# Tuning a minibinder against a STAS/SEC14 domain protein

The target is a STAS/SEC14 domain-containing protein from Alteromonadales.

Target sequence: MKQHGSYQLELRDRTIIVRFTAAWNRETAESMCRDFLELAQTLAAKPWACLVDLRDWGLGGPEVMEPIFEVNHWCAANNQQFEAVVCSKQLQQFFIQQLHTALPNTESRFFETEAEALDWLNDKGFC

Starting binder sequence: SLKELEKRLQELLKEMYKEIGDDFWLFVEDFEELWDAIEKDGDEEEIKKKIEKLYEKYEEVKKQ

Every structure and every effect on binding described here is a computer prediction, not a measurement.

## The two helices facing the target

Round 1. The binder's Gln10 hydrogen-bonds to target Gln90, Lys14 rests on target Phe94, Tyr17 lies against target Phe94, Phe95 and Gln98, and Asp22 grazes target Pro62. What do Q10V, K14R, Y17F and D22N do together?

Prediction: The variant scores below the starting sequence, which remains the working design. No reliable bound arrangement emerges. Valine cannot make glutamine's side-chain hydrogen bond, a possible cost, but the four mutations cannot be judged separately here.

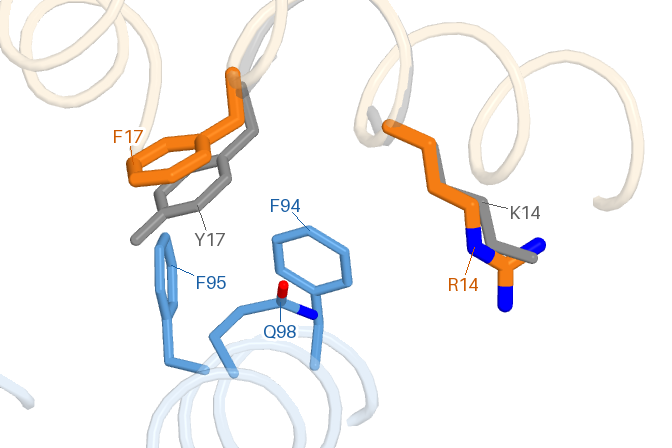
Y17F and K14R, overlaid on the earlier pose near target Phe94, Phe95 and Gln98, with old side chains gray, new ones orange and target residues blue. Only one of the repeated predictions is pictured each time, with dashes for its possible hydrogen bonds; only those that persist from model to model count as bonds in the text.

Round 2. Binder Leu13 sits against target Leu91 and Phe94, one helical turn from the binder's Tyr17 and its contacts with target Phe94, Phe95 and Gln98. How does L13Q with Y17H fare?

Prediction: Computed binding goes down, and both mutations are dropped. The binder cannot be placed with confidence. Glutamine and histidine probably make a poorer cover for this greasy patch, since burying polar groups without partners is costly.

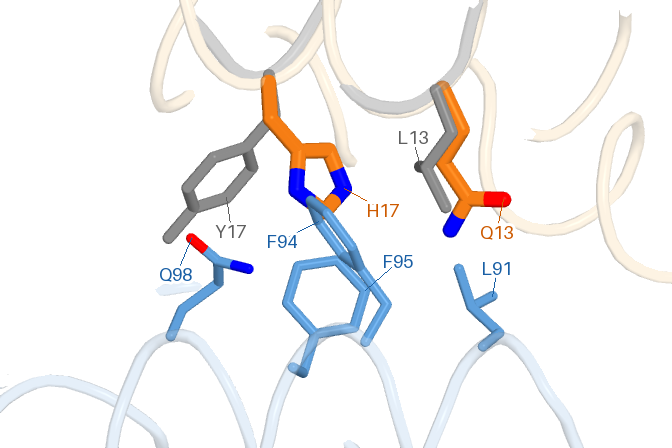
Y17H and L13Q on the earlier pose, beside target Leu91, Phe94, Phe95 and Gln98.

Round 3. On the binder's second helix, Trp25 covers target Gly60, Gly61, Pro62 and Phe95, while Trp35 touches and hydrogen-bonds to target Gln90. What follows from W25A and W35I?

Prediction: Predicted affinity is lower, so the working design stands. The variant has no dependable pose. Removing two broad rings likely sacrifices buried surface, though the share of each is unknown.

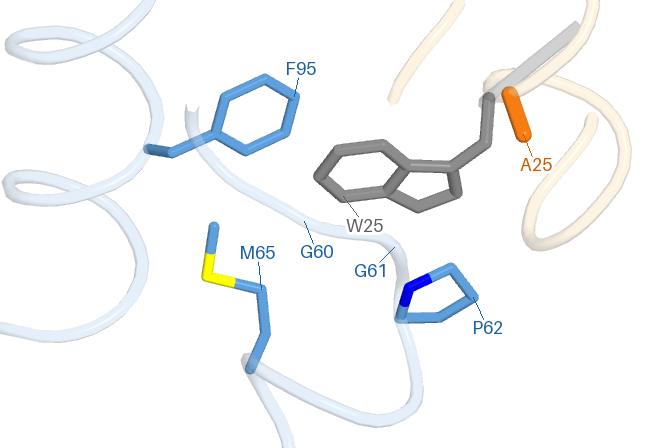
W25A on the earlier pose, with target Gly60, Gly61, Pro62, Met65 and Phe95.

Round 4. Binder Val28 and Glu32 both touch target Leu91, Trp35 meets target Gln90, and Lys63, on the binder's third helix, has no lasting target contact. What is the effect of V28I, E32N, W35F and K63A?

Prediction: This combination scores above the working design and replaces it. Ile28 reaches target Phe95 as well as Leu91, Asn32 stays on that leucine, and the binder's Phe31 now joins them. Phe35 keeps contact with target Gln90 without the hydrogen bond. Fuller hydrophobic packing may explain the gain, but no single mutation can claim it.

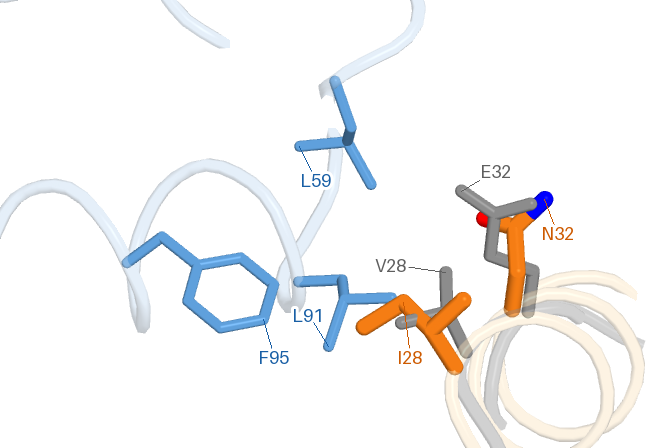
V28I and E32N near target Leu59, Leu91 and Phe95.

Round 5. The binder's Asn32 lies against target Leu91. What happens when N32E restores the original glutamate?

Prediction: Computed binding goes up, and Glu32 is carried forward. It touches the same target leucine, so the contacts do not explain the difference. Glutamate favors helices more than asparagine does and may steady this one. Round 4 therefore probably succeeds despite E32N.

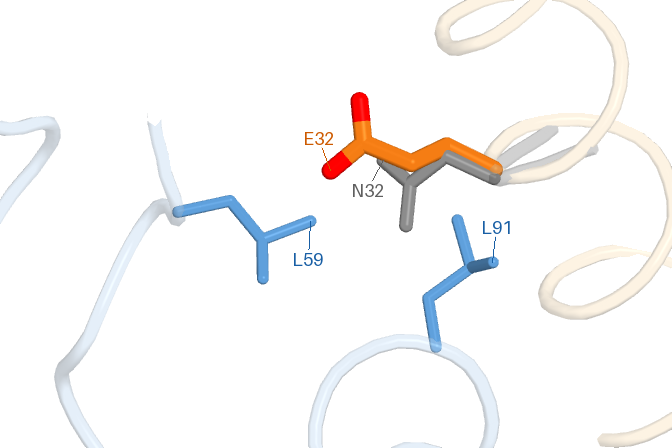
N32E beside target Leu59 and Leu91.

## Around target Phe94, Phe95 and Gln98

Round 6. Binder Tyr17 leans on target Phe94, Phe95 and Gln98. What does Y17F, which removes only its hydroxyl, do alone?

Prediction: Predicted affinity is about the same, and the working design keeps tyrosine. Phe17 meets the same target residues, and elsewhere binder Glu39 gains a salt bridge to target Lys89. The ring seems to matter more than the hydroxyl, so Y17F alone is unlikely to account for round 1.

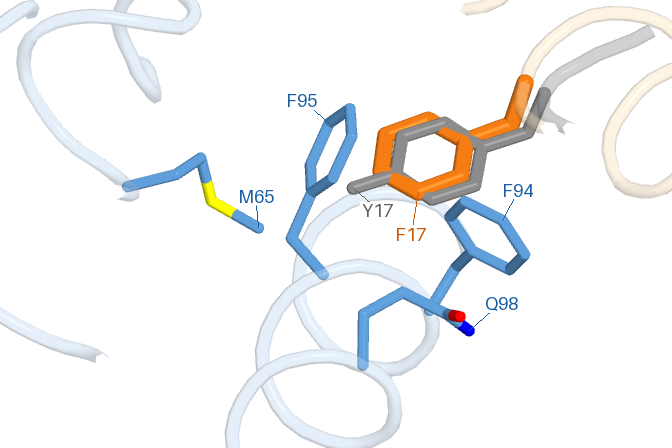
Y17F among target Met65, Phe94, Phe95 and Gln98.

Round 7. In the binder's second helix, Phe24 contacts target Phe95, and Ile28 spans target Leu91 and Phe95. How does the design respond to F24S and I28F?

Prediction: It scores below the working design, and neither mutation stays. Ser24 has no stable contact, while Phe28 keeps the isoleucine's partners. Binder Phe31 leaves target Leu91, and binder Asp22 settles against target Pro62. A ring at 28 apparently cannot make up for one lost at 24, and it may also crowd its neighbors.

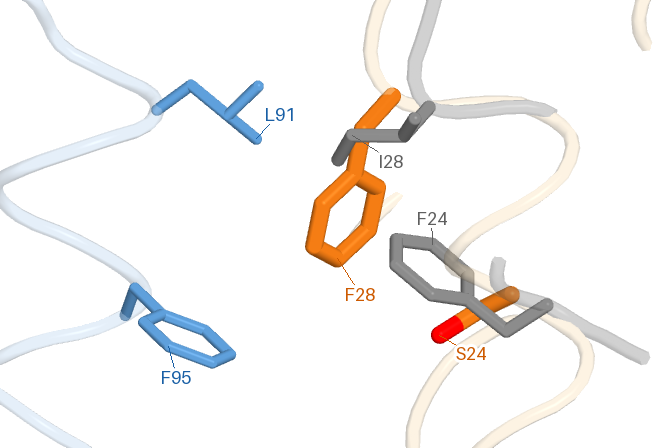
I28F and F24S with target Leu91 and Phe95.

Round 8. Within the binder's first helix, Gln10 hydrogen-bonds to target Gln90 and Leu13 touches target Leu91 and Phe94. What comes of Q10M and L13P?

Prediction: Computed binding goes down sharply, and the pair is discarded. No convincing complex is found. Proline lacks the backbone NH that a helix relies on and likely distorts this one, while methionine cannot reproduce glutamine's hydrogen bonding. Either could contribute.

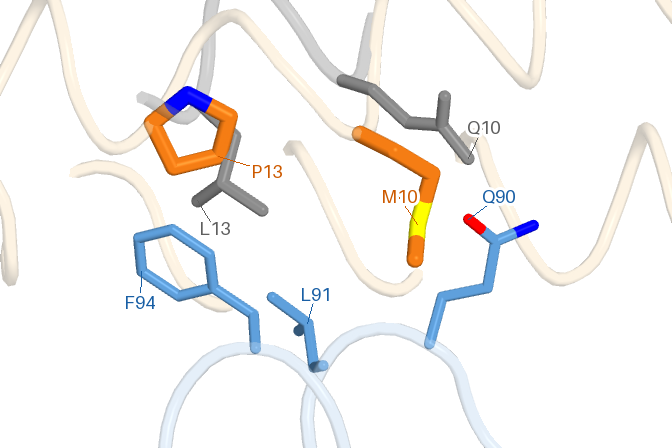
L13P and Q10M on the earlier pose, near target Gln90, Leu91 and Phe94.

Round 9. Lys18, late in the binder's first helix, makes no persistent contact with the target. What does K18Y change?

Prediction: Predicted affinity is higher, and Tyr18 enters the working design. It both lies against target Gln98 and hydrogen-bonds to it. Tyrosine plausibly suits this polar edge of the site because it offers a flat surface together with a hydrogen-bonding group.

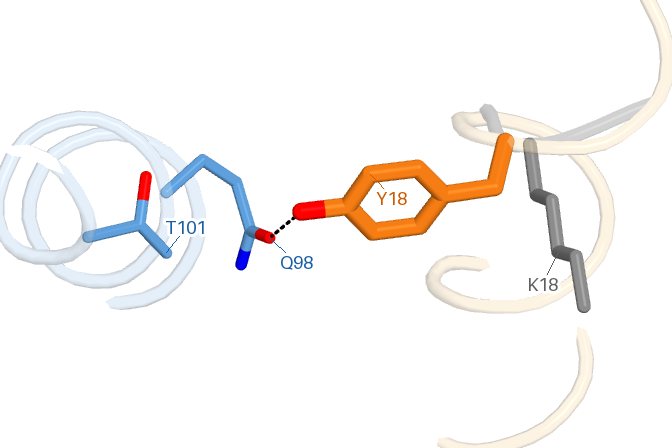
K18Y beside target Gln98 and Thr101.

## The binder's loops and the surface near target Leu91

Round 10. Gly21 and Asp41 sit in binder loops, neither in regular contact with the target. How do G21P and D41G affect the design?

Prediction: The variant scores above the working design, and both mutations are kept. Neither new residue engages the target, but binder Asp36 gains a salt bridge to target Lys89 and binder Ile28 loses touch with target Leu91. The effect is probably indirect: proline may stiffen one loop, and glycine may ease a turn in the other.

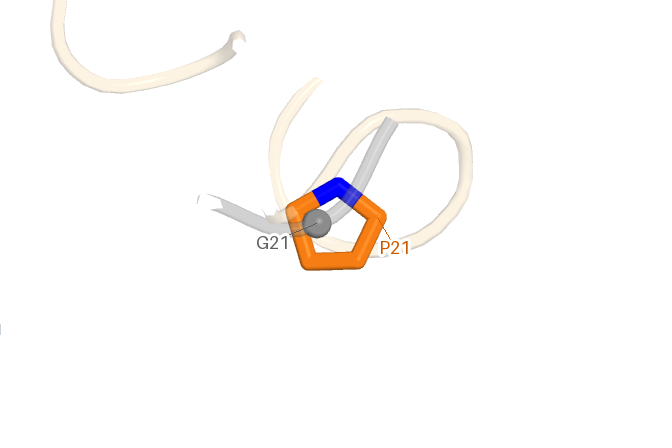
G21P, with no target residue close enough to be drawn.

Round 11. Binder Leu13 touches target Leu91 and Phe94, Lys14 touches target Phe94, Phe35 rests on target Gln90, and Glu39 forms a salt bridge with target Lys89. What results from L13V, K14L, F35Y and E39D?

Prediction: Predicted affinity is far lower, leaving the working design unchanged. The binder shifts, putting Val13 on target Phe94 and Phe95, Leu14 on target Phe94, and Tyr35 on target Gln90 and Leu91. Asp39 trades the salt bridge for a hydrogen bond to target Gln90, while binder Glu6 and Gln10 lose theirs to that residue. Binder Tyr17 leaves target Phe94 and hydrogen-bonds to the backbone of target Gly60 and Gly61. The new contacts apparently do not repay the loss of the original fit.

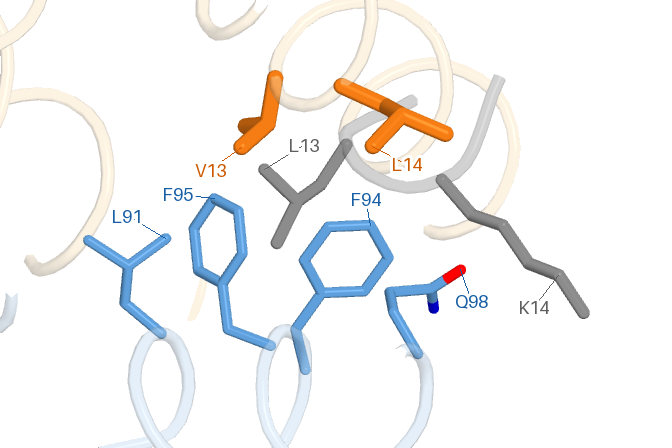
L13V and K14L near target Leu91, Phe94, Phe95 and Gln98.

Round 12. The binder's charged Glu32 lies against the target's nonpolar Leu91. What does E32M do?

Prediction: Computed binding goes down, so glutamate stays. Met32 still touches target Leu91, and the contacts offer no explanation. Methionine is a good helix former, so helix preference alone cannot explain why glutamate beats both it and asparagine. The negative charge may help, perhaps through long-range attraction to target Lys89.

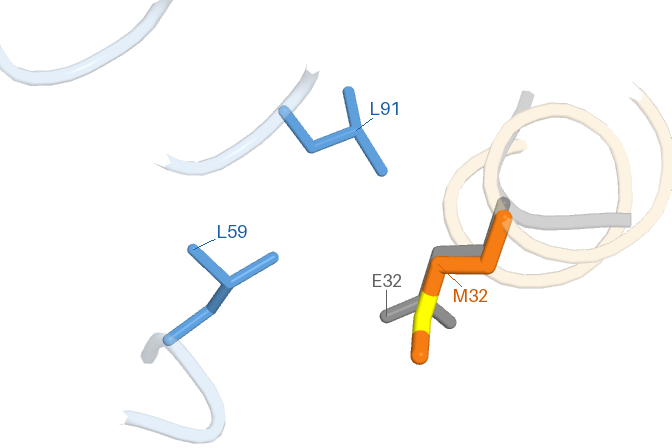
E32M beside target Leu59 and Leu91.

## The cluster around target Phe95

Round 13. Binder Leu13 covers target Leu91 and Phe94, and binder Tyr17 meets target Phe94, Phe95 and Gln98. How does L13V fare alongside Y17F?

Prediction: The pair scores far below the working design and is set aside. The binder again moves: Val13 adds target Phe95 to its partners, and Phe17 now lies on target Gly61, Pro62, Met65 and Phe95. Binder Glu6 and Gln10 lose their hydrogen bonds to target Gln90, and binder Lys14 leaves target Phe94. Since Y17F is neutral in round 6 and L13V also appears in round 11, the shorter, beta-branched valine is the likely cause, although it is not tested alone.

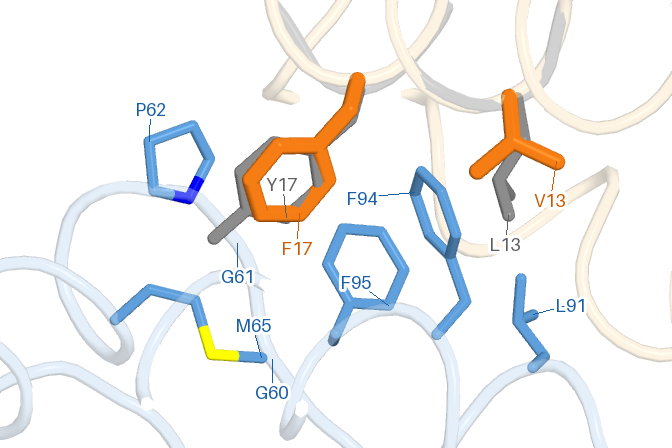
Y17F and L13V, with the old binder laid onto the new pose, near target Gly61, Pro62, Met65, Leu91, Phe94 and Phe95.

Round 14. The ring of binder Phe24 meets target Phe95. What is the effect of F24R?

Prediction: Computed binding goes down steeply, and Phe24 is retained. The variant's position on the target is uncertain. Arginine probably gives up aromatic packing while bringing a charge to a nonpolar surface, which fits the suspicion that losing this ring hurts in round 7.

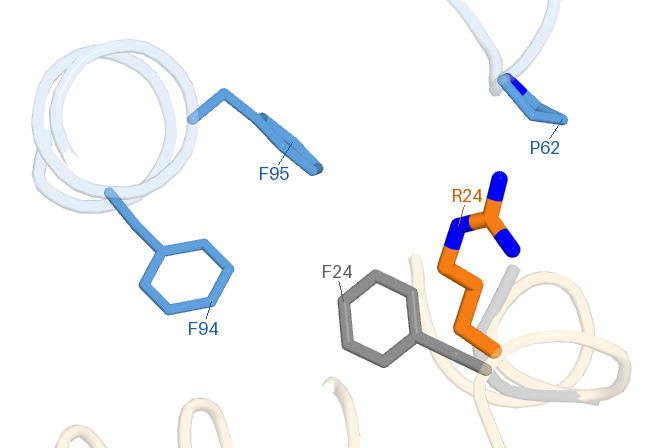
F24R on the earlier pose, with target Pro62, Phe94 and Phe95.

Round 15. Binder Trp25 now spreads across target Gly61, Pro62, Met65 and Phe95. What happens with W25F?

Prediction: Predicted affinity is much lower, and tryptophan stays. No trustworthy pose remains. Being aromatic seems insufficient here: the larger indole may be needed to reach from the target's glycine loop to its Phe95. The loss with alanine in round 3 is consistent with this.

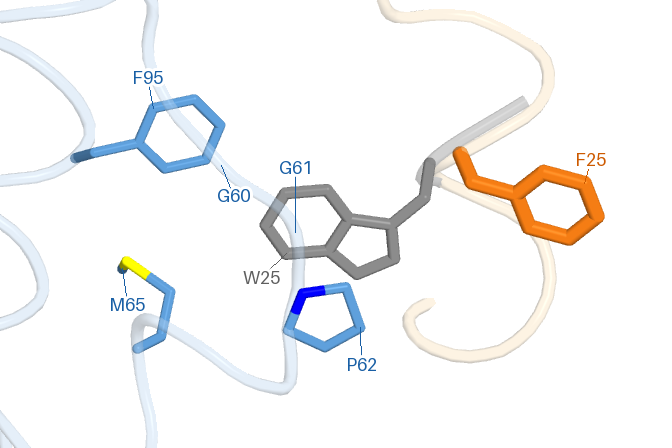
W25F on the earlier pose, against target Gly60, Gly61, Pro62, Met65 and Phe95.

Round 16. Binder Tyr17 sits against target Phe94, Phe95 and Gln98. How does Y17V compare?

Prediction: It scores far below the working design and is not adopted. The binder has no well-defined placement. Phenylalanine alone is tolerated here, so valine presumably lacks the reach and flat surface that either ring supplies.

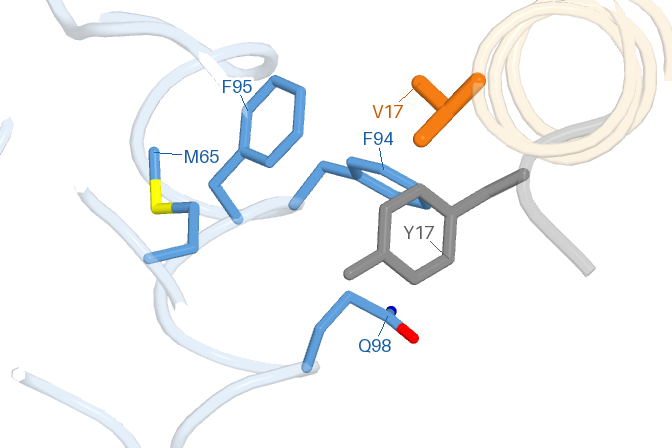
Y17V near target Met65, Phe94, Phe95 and Gln98.

## The whole interface

The best design is the one from round 10, with a predicted affinity far higher than the start. It carries K18Y, G21P, V28I, W35F, D41G and K63A.

Final binder sequence: SLKELEKRLQELLKEMYYEIPDDFWLFIEDFEELFDAIEKGGDEEEIKKKIEKLYEKYEEVKAQ

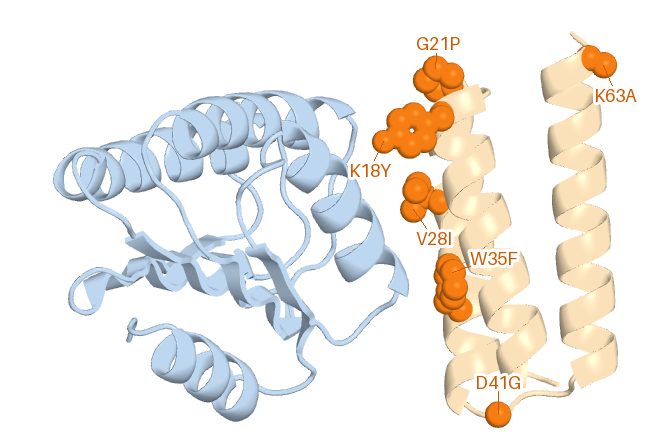
The final complex, with the target pale blue, the binder pale orange and side chains that differ from the start as orange spheres.

The predictions favor a binder that covers target Leu91, Phe94 and Phe95 with well-fitted hydrophobic side chains. On the binder, that means leucine at 13, tyrosine or phenylalanine at 17, phenylalanine at 24 and tryptophan at 25, with further contact from Lys14, Ile28 and Phe31.

Around this center, they favor mostly polar partners. Binder Tyr18 hydrogen-bonds to target Gln98, and glutamate is preferred at 32. Binder Glu6, Gln10 and Phe35 meet target Gln90, and binder Asp36 and Glu39 pair with target Lys89, though these contacts are not tested individually. Pro21 and Gly41 in the binder's loops are favored as a pair.

The predictions argue against shrinking the ring at 25, removing it at 17, placing arginine at 24, or using asparagine or methionine at 32. Leu13 is also best left in place, since every variant that replaces it, always alongside other mutations, has lower computed binding.